Antibody Fv variants against Darcynin 1 from Cytophagales

Target, Darcynin 1: MYTIFVLYQALPAWLSLSRSQREAFFDRKTTPLFARFEQEVQVRLFDAEAFHARFSDVMMISCNDLNQYYVFMEALRDTELFSKPYIEVKEVIVTRENGFKPFGKVGG

Starting Fv, with VH and VL each numbered sequentially: VH: QVQLVQSGAEVKKPGSSVKVSCKASGGSFSNSVFHWVRQAPGQGLEWIGRIHVYFGFTNYNQKFKGRATITADKSTSTAYMELSSLRSEDTAVYYCARSPFSWFPRLQYWGQGTLVTVSS VL: QIQLTQSPSSLSASVGDRVTITCSASSSIDAVYWYQQKPGKAPKAWIYYTSRLASGVPSRFSGSGSGTDYTLTISSLQPEDFATYYCQQGYDGLYTFGGGTKVEIK

The two are predicted to dock like this:
């Protein structure tokens, strides 16, 4: 199993949106992507702002096949996250999780 | 393992408010979406709204907008739903449901339900 | 807001029968989610993203559909399958449930 850490900074275009505009983007753009890729990837978000000056958040992506990660990220790049942009990726760290305990499917 | 434990049954007068709690254990509380769904006696399921804990984003069924308030307290791992201006037709079992962040279109884990009875 | 219409509202069938429940959306959606509820219990996630069985769901259950028309099928009804089944969608971030289909064993 692979775990990919995407270190990113929220940009002024995102930060200037109202709360309802951010909610609408999430509901219209990210929700369909997560539903479409539910069996291929799991995504978790972590707030890094208090610990690191260079990036604000970490997106942790778990998958069994790097092609699944690739297709998910290509779909994400087709959104305003990258075209406006709302985020800037600072670093991507690809890891392979050791098999000390089986890392089952997300949620089960 | 994920578990959701809701507050106990309540009896309320018309015009008052109720606040139902949903204590979560297991999983990452901040990477969760909490939904509130009610079921009146003999009736189907009705979605009230949800909160995405990481962002603090809320969305509500239009029927409840202005009356329902959904919140989350990360320090206690508890989601809340408050419904104001209660009427007899608000008598129902109120469920909380939880989804992991990337699965949130489905309501994966359910609490036991909280009966709220509105009567004069 | 997208509405879901389930049909039938109730049905009665014998053990071994093939049962089909429909869920029709008022406009095109990406997927439906199905829940099983027994009397006095909270609903259980049953089928997700139209056709994917939740953990522990018997293989006699299946889901299909696209656009506005979706189905849940039980290929050979068993006594433990009598329950009410609900479809749900969340395509536009506003979630709705169908009215439910009560399945009774003759």
């Amino acid at each position: 199993m692979y775990t990919i850490f995407v270190l990113y900074q929220a940009l002024p275009a995102w930060l200037s949106l109202s709360r309802s505009q951010r909610e609408a983007f999430f509901d219209r753009k990210t929700t369909p992507l997560f539903a479409r890729f539910e069996q291929e990837v799991q995504v978790r978000l972590f707030d890094a702002e208090a610990f690191h000056a260079r990036f604000s958040d970490v997106m942790m992506i778990s998958c069994n096949d790097l092609n699944q990660y690739y297709v998910f990220m290509e779909a994400l790049r087709d959104t305003e996250l990258f075209s406006k942009p709302y985020i800037e990726v600072k670093e991507v760290i690809v890891t392979r999780e050791n098999g000390f305990k089986p890392f089952g499917k997300v949620g089960g | 393992q994920v578990q959701l434990v809701q507050s106990g049954a309540e009896v309320k007068k018309p015009g008052s408010s109720v606040k139902v709690s949903c204590k979560a254990s297991g999983g990452s509380f901040s990477n969760s979406v909490f939904h509130w769904v009610r079921q009146a006696p003999g009736q189907g399921l009705e979605w009230i709204g949800r909160i995405h804990v990481y962002f603090g984003f809320t969305n509500y069924n239009q029927k409840f907008k202005g009356r329902a308030t959904i919140t989350a307290d990360k320090s206690t791992s508890t989601a809340y739903m408050e419904l104001s201006s209660l009427r007899s037709e608000d008598t129902a079992v109120y469920y909380c449901a939880r989804s992991p962040f990337s699965w949130f279109p489905r309501l994966q884990y359910w609490g036991q339900g909280t009966l709220v009875t509105v009567s004069s | 807001q997208i509405q879901l219409t389930q049909s039938p509202s109730s049905l009665s069938a014998s053990v071994g029968d093939r049962v089909t429940i429909t869920c029709s959306a008022s406009s095109s959606i990406d997927a439906v989610y199905w829940y099983q509820q027994k009397p006095g219990k909270a609903p259980k996630a049953w089928i997700y993203y139209t056709s994917r069985l939740a953990s522990g769901v018997p293989s006699r259950f299946s889901g299909s559909g696209s656009g506005t028309d979706y189905t849940l099928t039980i290929s050979s009804l068993q006594p433990e399958d009598f329950a009410t089944y609900y479809c749900q969608q969340g395509y536009d971030g506003l979630y709705t449930f169908g009215g439910g289909t009560k399945v009774e064993i003759k």

All structures and binding effects described here are predicted by computation, and none has been measured.

1. VH Asn31Trp gives a large predicted loss against the starting design, which remains the current lead. In CDR-H1, Asn31 lies against target Arg44 and Leu45 and hydrogen bonds to the Leu45 backbone. The tryptophan variant has no reliable modelled placement. A likely explanation is that this spot beside a target strand suits a small amide, whose hydrogen bond a bulky indole cannot reproduce.

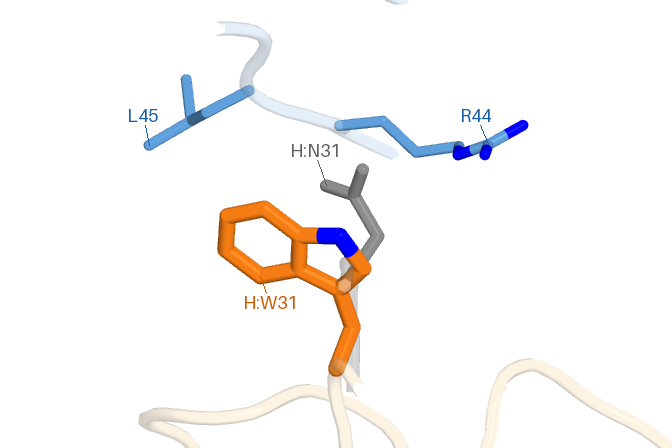
VH Asn31Trp beside target Arg44 and Leu45, with the old side chain gray, the new one orange and target residues blue. Only one of the repeated predictions is pictured each time, with dashes for its possible hydrogen bonds; the text goes by what most predictions agree on, which may be fewer bonds.

2. With VH Arg106Tyr, predicted affinity falls sharply, and the change is dropped. Arg106, in CDR-H3, forms a salt bridge with target Glu38. Tyrosine has no positive charge to offer that carboxylate, which probably accounts for the loss, although the new complex is too uncertain to inspect.

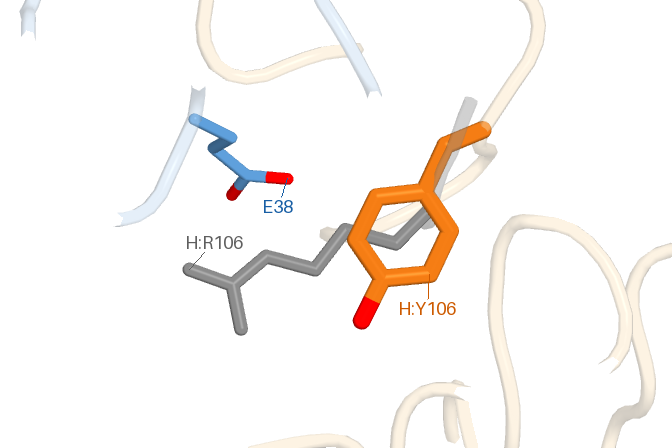
VH Arg106Tyr shown with target Glu38.

3. VH Ser102Leu leaves predicted affinity about the same, so serine stays. This CDR-H3 serine touches target Gln42 and Val43 and hydrogen bonds to the Val43 backbone. Leucine meets target Leu45 instead, as does VH Trp103, while VH Phe101 gives up Leu45 and picks up Gln42. The loop seems to exchange one set of contacts for another of similar worth.

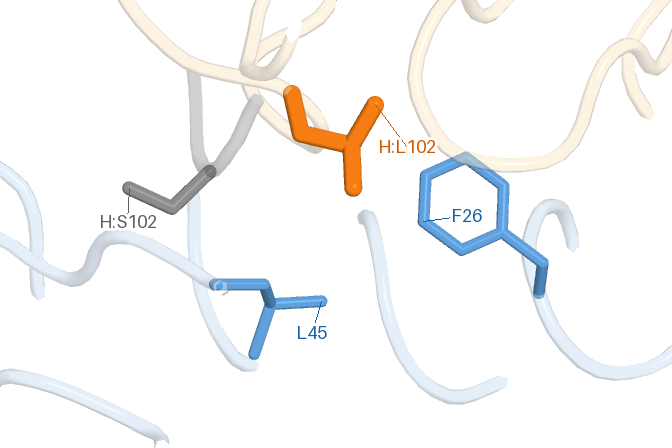
VH Ser102Leu near target Phe26 and Leu45, with the old binder laid onto the new pose.

4. VL Asp30Arg brings a predicted loss and is set aside. Asp30, in CDR-L1, only grazes target Ala35, and the variant cannot be placed with confidence, so the contacts do not explain the result. One possibility is that the reversed charge is unwelcome near target Arg36.

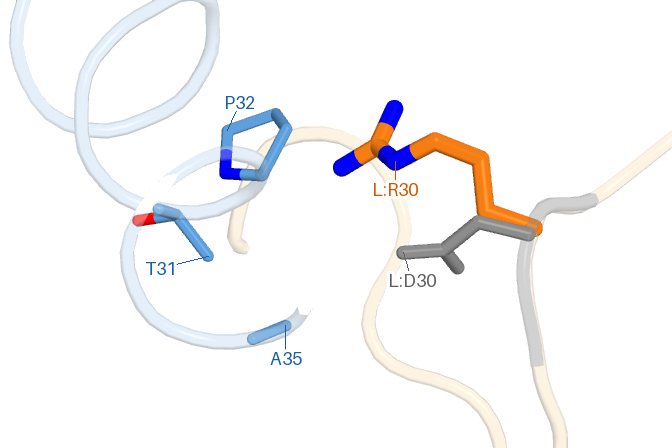
VL Asp30Arg near target Thr31, Pro32 and Ala35, with the variant laid onto the earlier design's pose.

5. For VH His52Phe + VH Arg106Val the predicted loss is large, and the current lead stands. His52, in CDR-H2, rests on target Phe26, while Arg106 pairs with target Glu38. No dependable structure emerges for the variant. Removing the salt bridge could be enough, given design 2, but the effect of phenylalanine at VH 52 cannot be separated out.

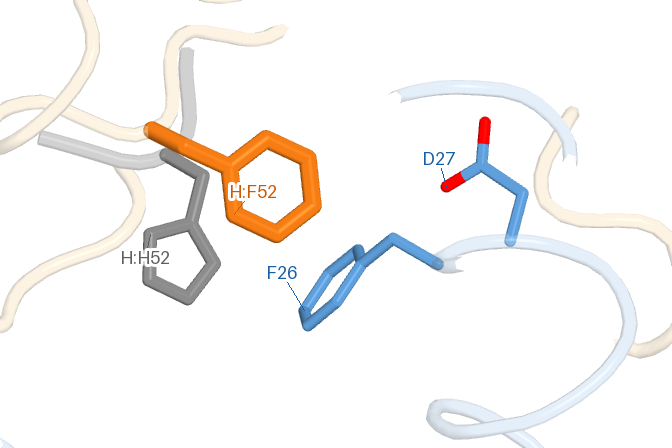
VH His52Phe near target Phe26 and Asp27, with the variant laid onto the earlier design's pose.

6. VH Pro105Leu gives a predicted gain and becomes the current lead. The CDR-H3 proline sits against target Ala35, whereas leucine reaches Thr31 on the same helical face. VH Trp103 also gains contact with target Gln42, and VL Tyr33 gains a hydrogen bond to target Glu38. A longer hydrophobic side chain and a freer backbone may both help the loop settle.

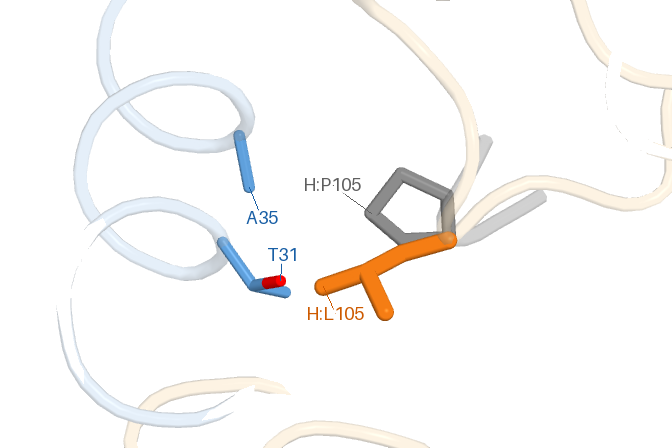
VH Pro105Leu shown with target Thr31 and Ala35.

7. With VH Ser102Tyr + VH Phe104Met, predicted affinity falls, and neither change is kept. Tyrosine trades the serine's hydrogen bond to the target Val43 backbone for contact with target Phe34 and Leu45. Phe104 covers target Phe26, Thr31 and Phe34, but methionine only brushes Glu38. VH Phe101 also loses Phe26 and Phe34, and VH Asn31 loses target Arg44. A new salt bridge from VL Asp92 to target Arg28 apparently cannot offset the disturbed packing, for which either change could be responsible.

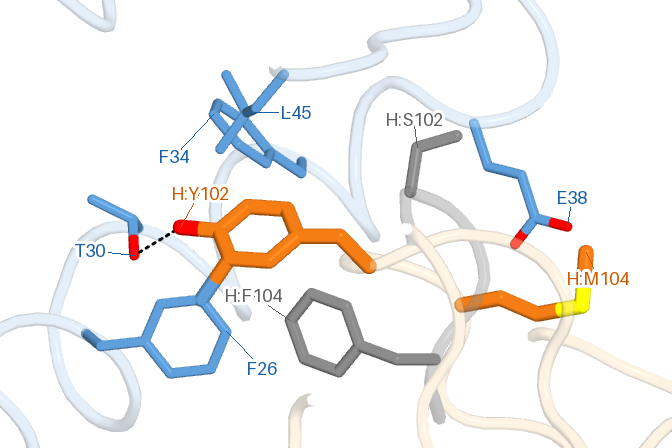
VH Ser102Tyr + VH Phe104Met near target Phe26, Phe34, Glu38 and Leu45, with the old binder laid onto the new pose.

8. VH Asn31Met produces a large predicted loss, so asparagine is retained. In the current lead it still touches target Arg44 and bonds to the target Leu45 backbone; with methionine, the binding mode is uncertain. A flexible side chain thus fares poorly, as the rigid tryptophan does, suggesting that the position depends on a short polar group.

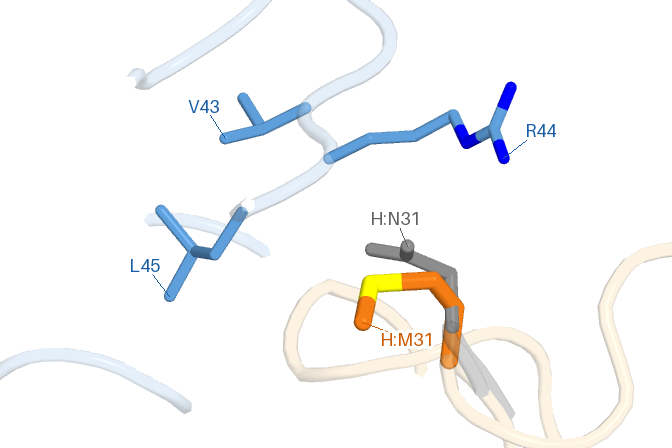
VH Asn31Met beside target Val43, Arg44 and Leu45.

9. With VH Trp103Ala, predicted affinity rises, and this design takes over as the current lead. The CDR-H3 tryptophan contacts target Glu38 and Gln42 and hydrogen bonds to the Glu38 backbone. Alanine keeps only the packing against Glu38, so the contacts alone do not explain the gain. The large ring may cost more in crowding or loop strain than it returns on this polar surface.

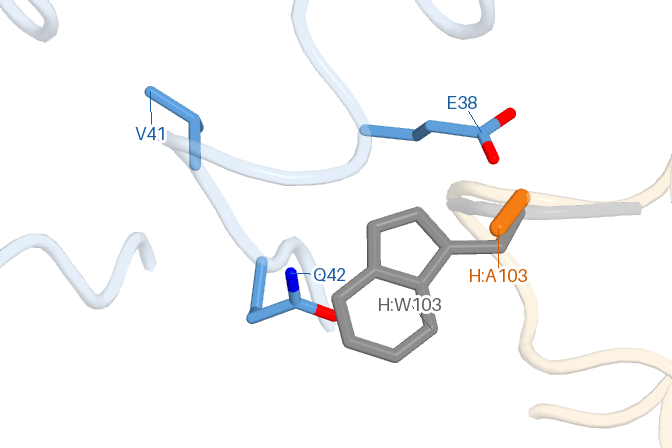
VH Trp103Ala shown with target Glu38, Val41 and Gln42.

10. VH Phe101Ile makes little difference to predicted affinity, and the current lead is unchanged. From CDR-H3, phenylalanine spans a hydrophobic patch of target Phe26, Phe34, Val43 and Leu45. Isoleucine leaves the aromatic rings and lies along target Val43, Arg44 and Leu45, while VH Ser102 moves its hydrogen bond from the Val43 backbone to target Gln42. Aliphatic packing along the strand appears to serve about as well.

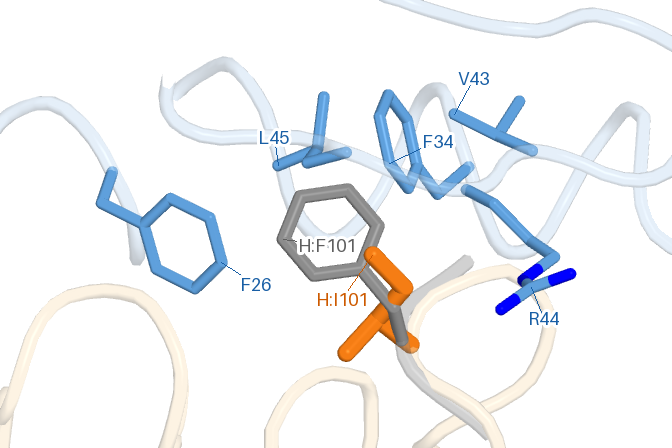
VH Phe101Ile among target Phe26, Phe34, Val43, Arg44 and Leu45.

11. VH Phe104Pro yields a predicted gain and joins VH Leu105 and Ala103 in the current lead. Phenylalanine touches target Phe26, Thr31 and Phe34, and proline keeps only Thr31. VH Asn31 loses its packing against target Leu45, but VL Tyr48 now meets target Glu38 and VL Arg52 hydrogen bonds to target Gln39. Proline restricts the backbone, so it may hold CDR-H3 in a shape that lets VL sit better against the helix.

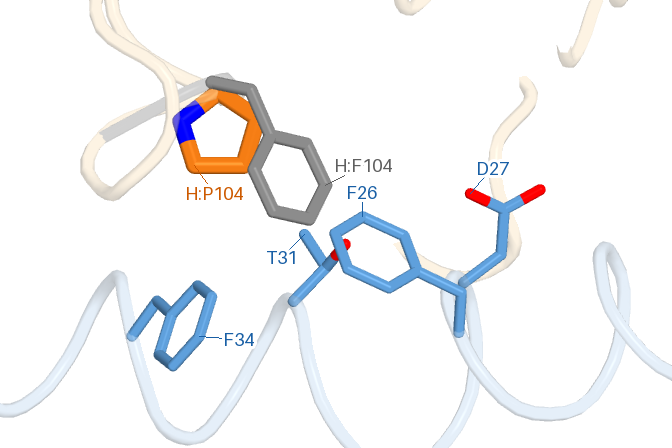
VH Phe104Pro near target Phe26, Asp27, Thr31 and Phe34.

12. After VH Phe101Tyr, predicted affinity is essentially level, and the change is not adopted. Tyrosine keeps target Phe34, Val43 and Leu45 but loses Phe26. VL Tyr33 replaces VL Tyr48 against target Glu38, and VL Arg52 loses a hydrogen bond to the target Arg36 backbone. As in design 10, contact between VH 101 and target Phe26 looks dispensable.

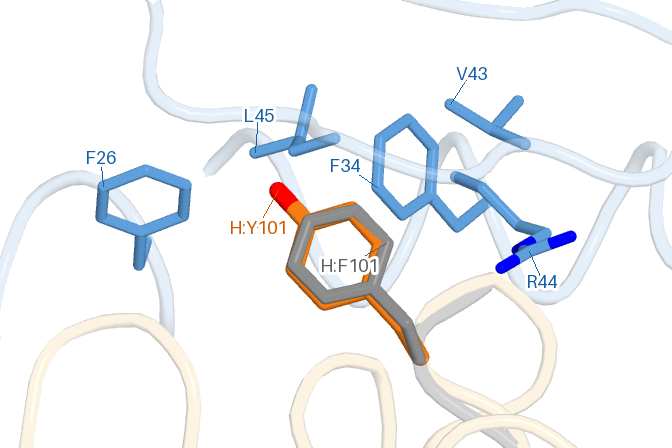
VH Phe101Tyr among target Phe26, Phe34, Val43, Arg44 and Leu45.

13. VH Arg106Tyr + VL Tyr49Lys results in a predicted loss and is discarded. Tyr106 scarcely reaches target Glu38, so the salt bridge is gone. In CDR-L2, Tyr49 rests on target Ala35 and Arg36; lysine hydrogen bonds to their backbones and lies along Arg36, Glu38 and Gln39. Nearby packing shifts too, with VH Ser102 leaving target Phe34 and VH Leu105 leaving target Thr31. Design 2 makes the missing arginine the likelier cause, and the lysine's new contacts do not appear to make up for it.

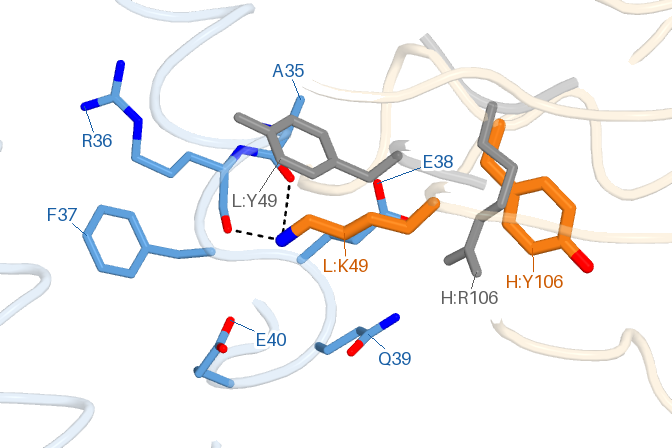
VH Arg106Tyr + VL Tyr49Lys beside target Ala35, Arg36, Glu38 and Gln39.

14. VL Tyr49Thr is predicted to be about neutral and is not carried forward. Threonine leaves target Ala35 and Arg36 to touch Glu38 and hydrogen bond to Gln39. VH Pro104 takes over target Phe34 from VH Ser102, VL Tyr33 takes over Glu38 from VL Tyr48, and VH Leu105 loses target Thr31. These exchanges seem to balance, implying that VL 49 does not need a ring.

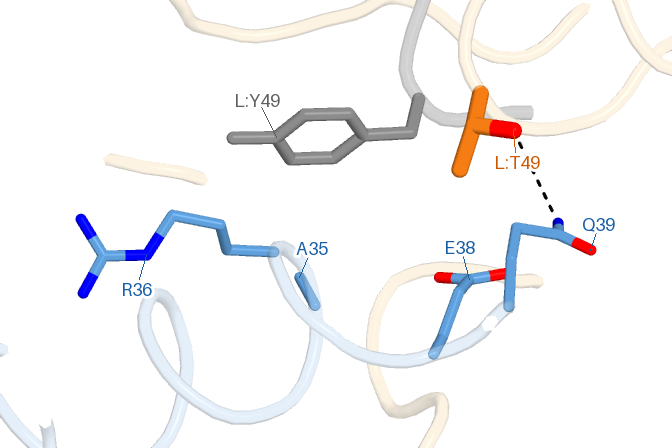
VL Tyr49Thr shown with target Ala35, Arg36, Glu38 and Gln39.

15. With VH Asn59His, predicted affinity holds steady, and the current lead stays. In this background both side chains only skim target Glu23 and Asp27 from CDR-H2. Elsewhere, VL Tyr33 again replaces VL Tyr48 against target Glu38. Such marginal contact at VH 59 probably leaves little to choose between these polar residues.

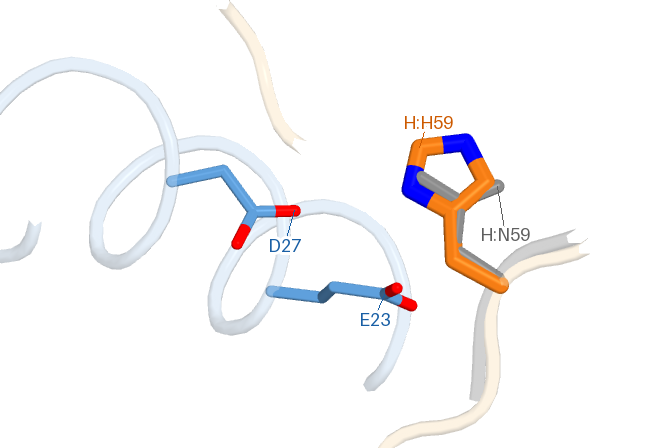
VH Asn59His near target Glu23 and Asp27.

16. VH Tyr54Leu + VH Gly56Trp shows no clear predicted gain or loss, and both CDR-H2 changes are left behind. Tyr54 lies on target Leu45 and Phe46 and hydrogen bonds to target Asp57 and the backbones of Phe46 and Asp47. Leucine retains only Leu45. Tryptophan preserves the glycine's backbone hydrogen bond to target Arg19, while VH Phe57 gains contact with Arg19 and VL Tyr33 with target Glu38. Either the tyrosine's polar bonds add little or the new packing compensates; the paired changes cannot distinguish these readings.

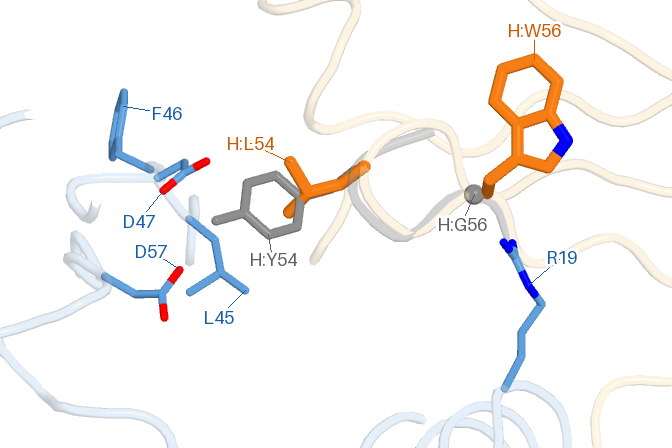
VH Tyr54Leu + VH Gly56Trp with target Arg19, Leu45, Phe46, Asp47 and Asp57.

17. With VH Phe101Ile + VL Tyr49Val, predicted affinity rises, and both changes enter the current lead. Isoleucine gives up target Phe26, Phe34 and Val43 and sits against Arg44 and Leu45. Valine shifts the VL 49 contact from target Ala35 and Arg36 to Glu38 and Gln39. VH Phe57, Asn59 and Pro104 gain packing against target Trp14, Asp27 and Phe34 respectively, while VH Ser102 loses Phe34, VH Leu105 loses target Thr31 and VL Tyr48 loses Glu38. The smaller branched side chains may let the Fv seat more snugly. Isoleucine alone is neutral in the earlier background of design 10, and valine is not tried alone, so the gain is assigned only to the pair.

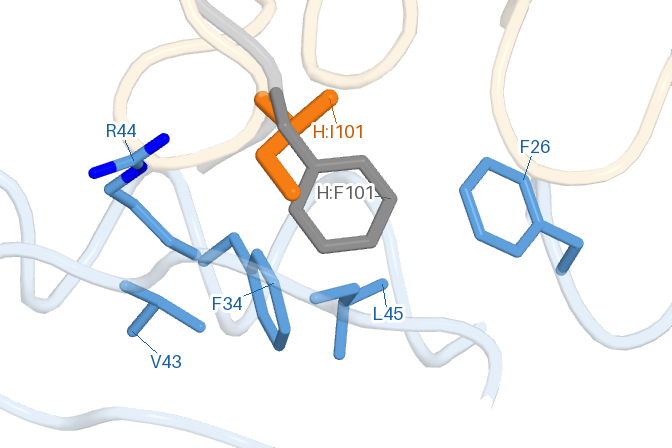
VH Phe101Ile shown with target Phe26, Phe34, Val43, Arg44 and Leu45.

18. VL Tyr95Trp leaves predicted affinity roughly unchanged and is not kept. The CDR-L3 tyrosine hardly reaches target Thr31, whereas the larger tryptophan rests against it. However, VL Asp30 loses a salt bridge with target Arg36 and VL Tyr91 loses contact with target Pro32, which plausibly cancels the benefit.

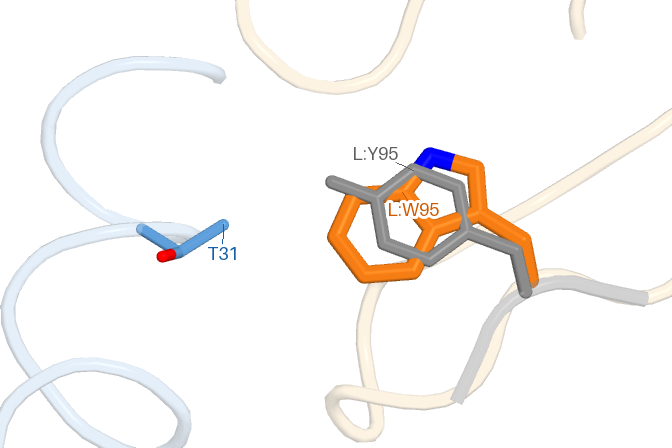
VL Tyr95Trp beside target Thr31.

Design 17 ranks best overall, with a confidently modelled interface and a large predicted gain over the start. It carries VH Phe101Ile + VH Trp103Ala + VH Phe104Pro + VH Pro105Leu + VL Tyr49Val.

Its sequences: VH: QVQLVQSGAEVKKPGSSVKVSCKASGGSFSNSVFHWVRQAPGQGLEWIGRIHVYFGFTNYNQKFKGRATITADKSTSTAYMELSSLRSEDTAVYYCARSPISAPLRLQYWGQGTLVTVSS VL: QIQLTQSPSSLSASVGDRVTITCSASSSIDAVYWYQQKPGKAPKAWIYVTSRLASGVPSRFSGSGSGTDYTLTISSLQPEDFATYYCQQGYDGLYTFGGGTKVEIK

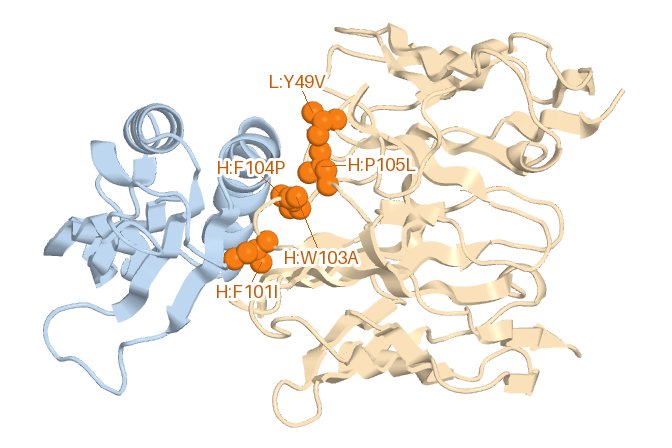
The whole final complex, with the target pale blue, the binder pale orange and side chains that differ from the start as orange spheres.

The predictions favor a binder that keeps its polar anchors: a small amide at VH 31 for the backbone of target Leu45, and arginine at VH 106 for target Glu38. Every design that replaces either has lower predicted affinity. In the best design, CDR-H2 also lays VH His52, Phe55 and Phe57 against target Phe26 and pairs VH Arg50 with target Asp27, although none of these positions is tested alone.

In CDR-H3, the predictions favor compact side chains: alanine at VH 103 against target Glu38, and proline at VH 104 followed by leucine at VH 105 along the helical face bearing target Thr31, Phe34 and Ala35. VH 101 accepts phenylalanine, tyrosine or isoleucine, all of which offer nonpolar surface to target Leu45, and isoleucine paired with valine at VL 49 ranks highest. The substitutions tried at VH 59 and VL 95, and leucine at VH 102, are tolerated without predicted benefit. The predictions argue against large nonpolar residues at VH 31, uncharged residues at VH 106, arginine at VL 30 near target Arg36, and tyrosine at VH 102 combined with methionine at VH 104.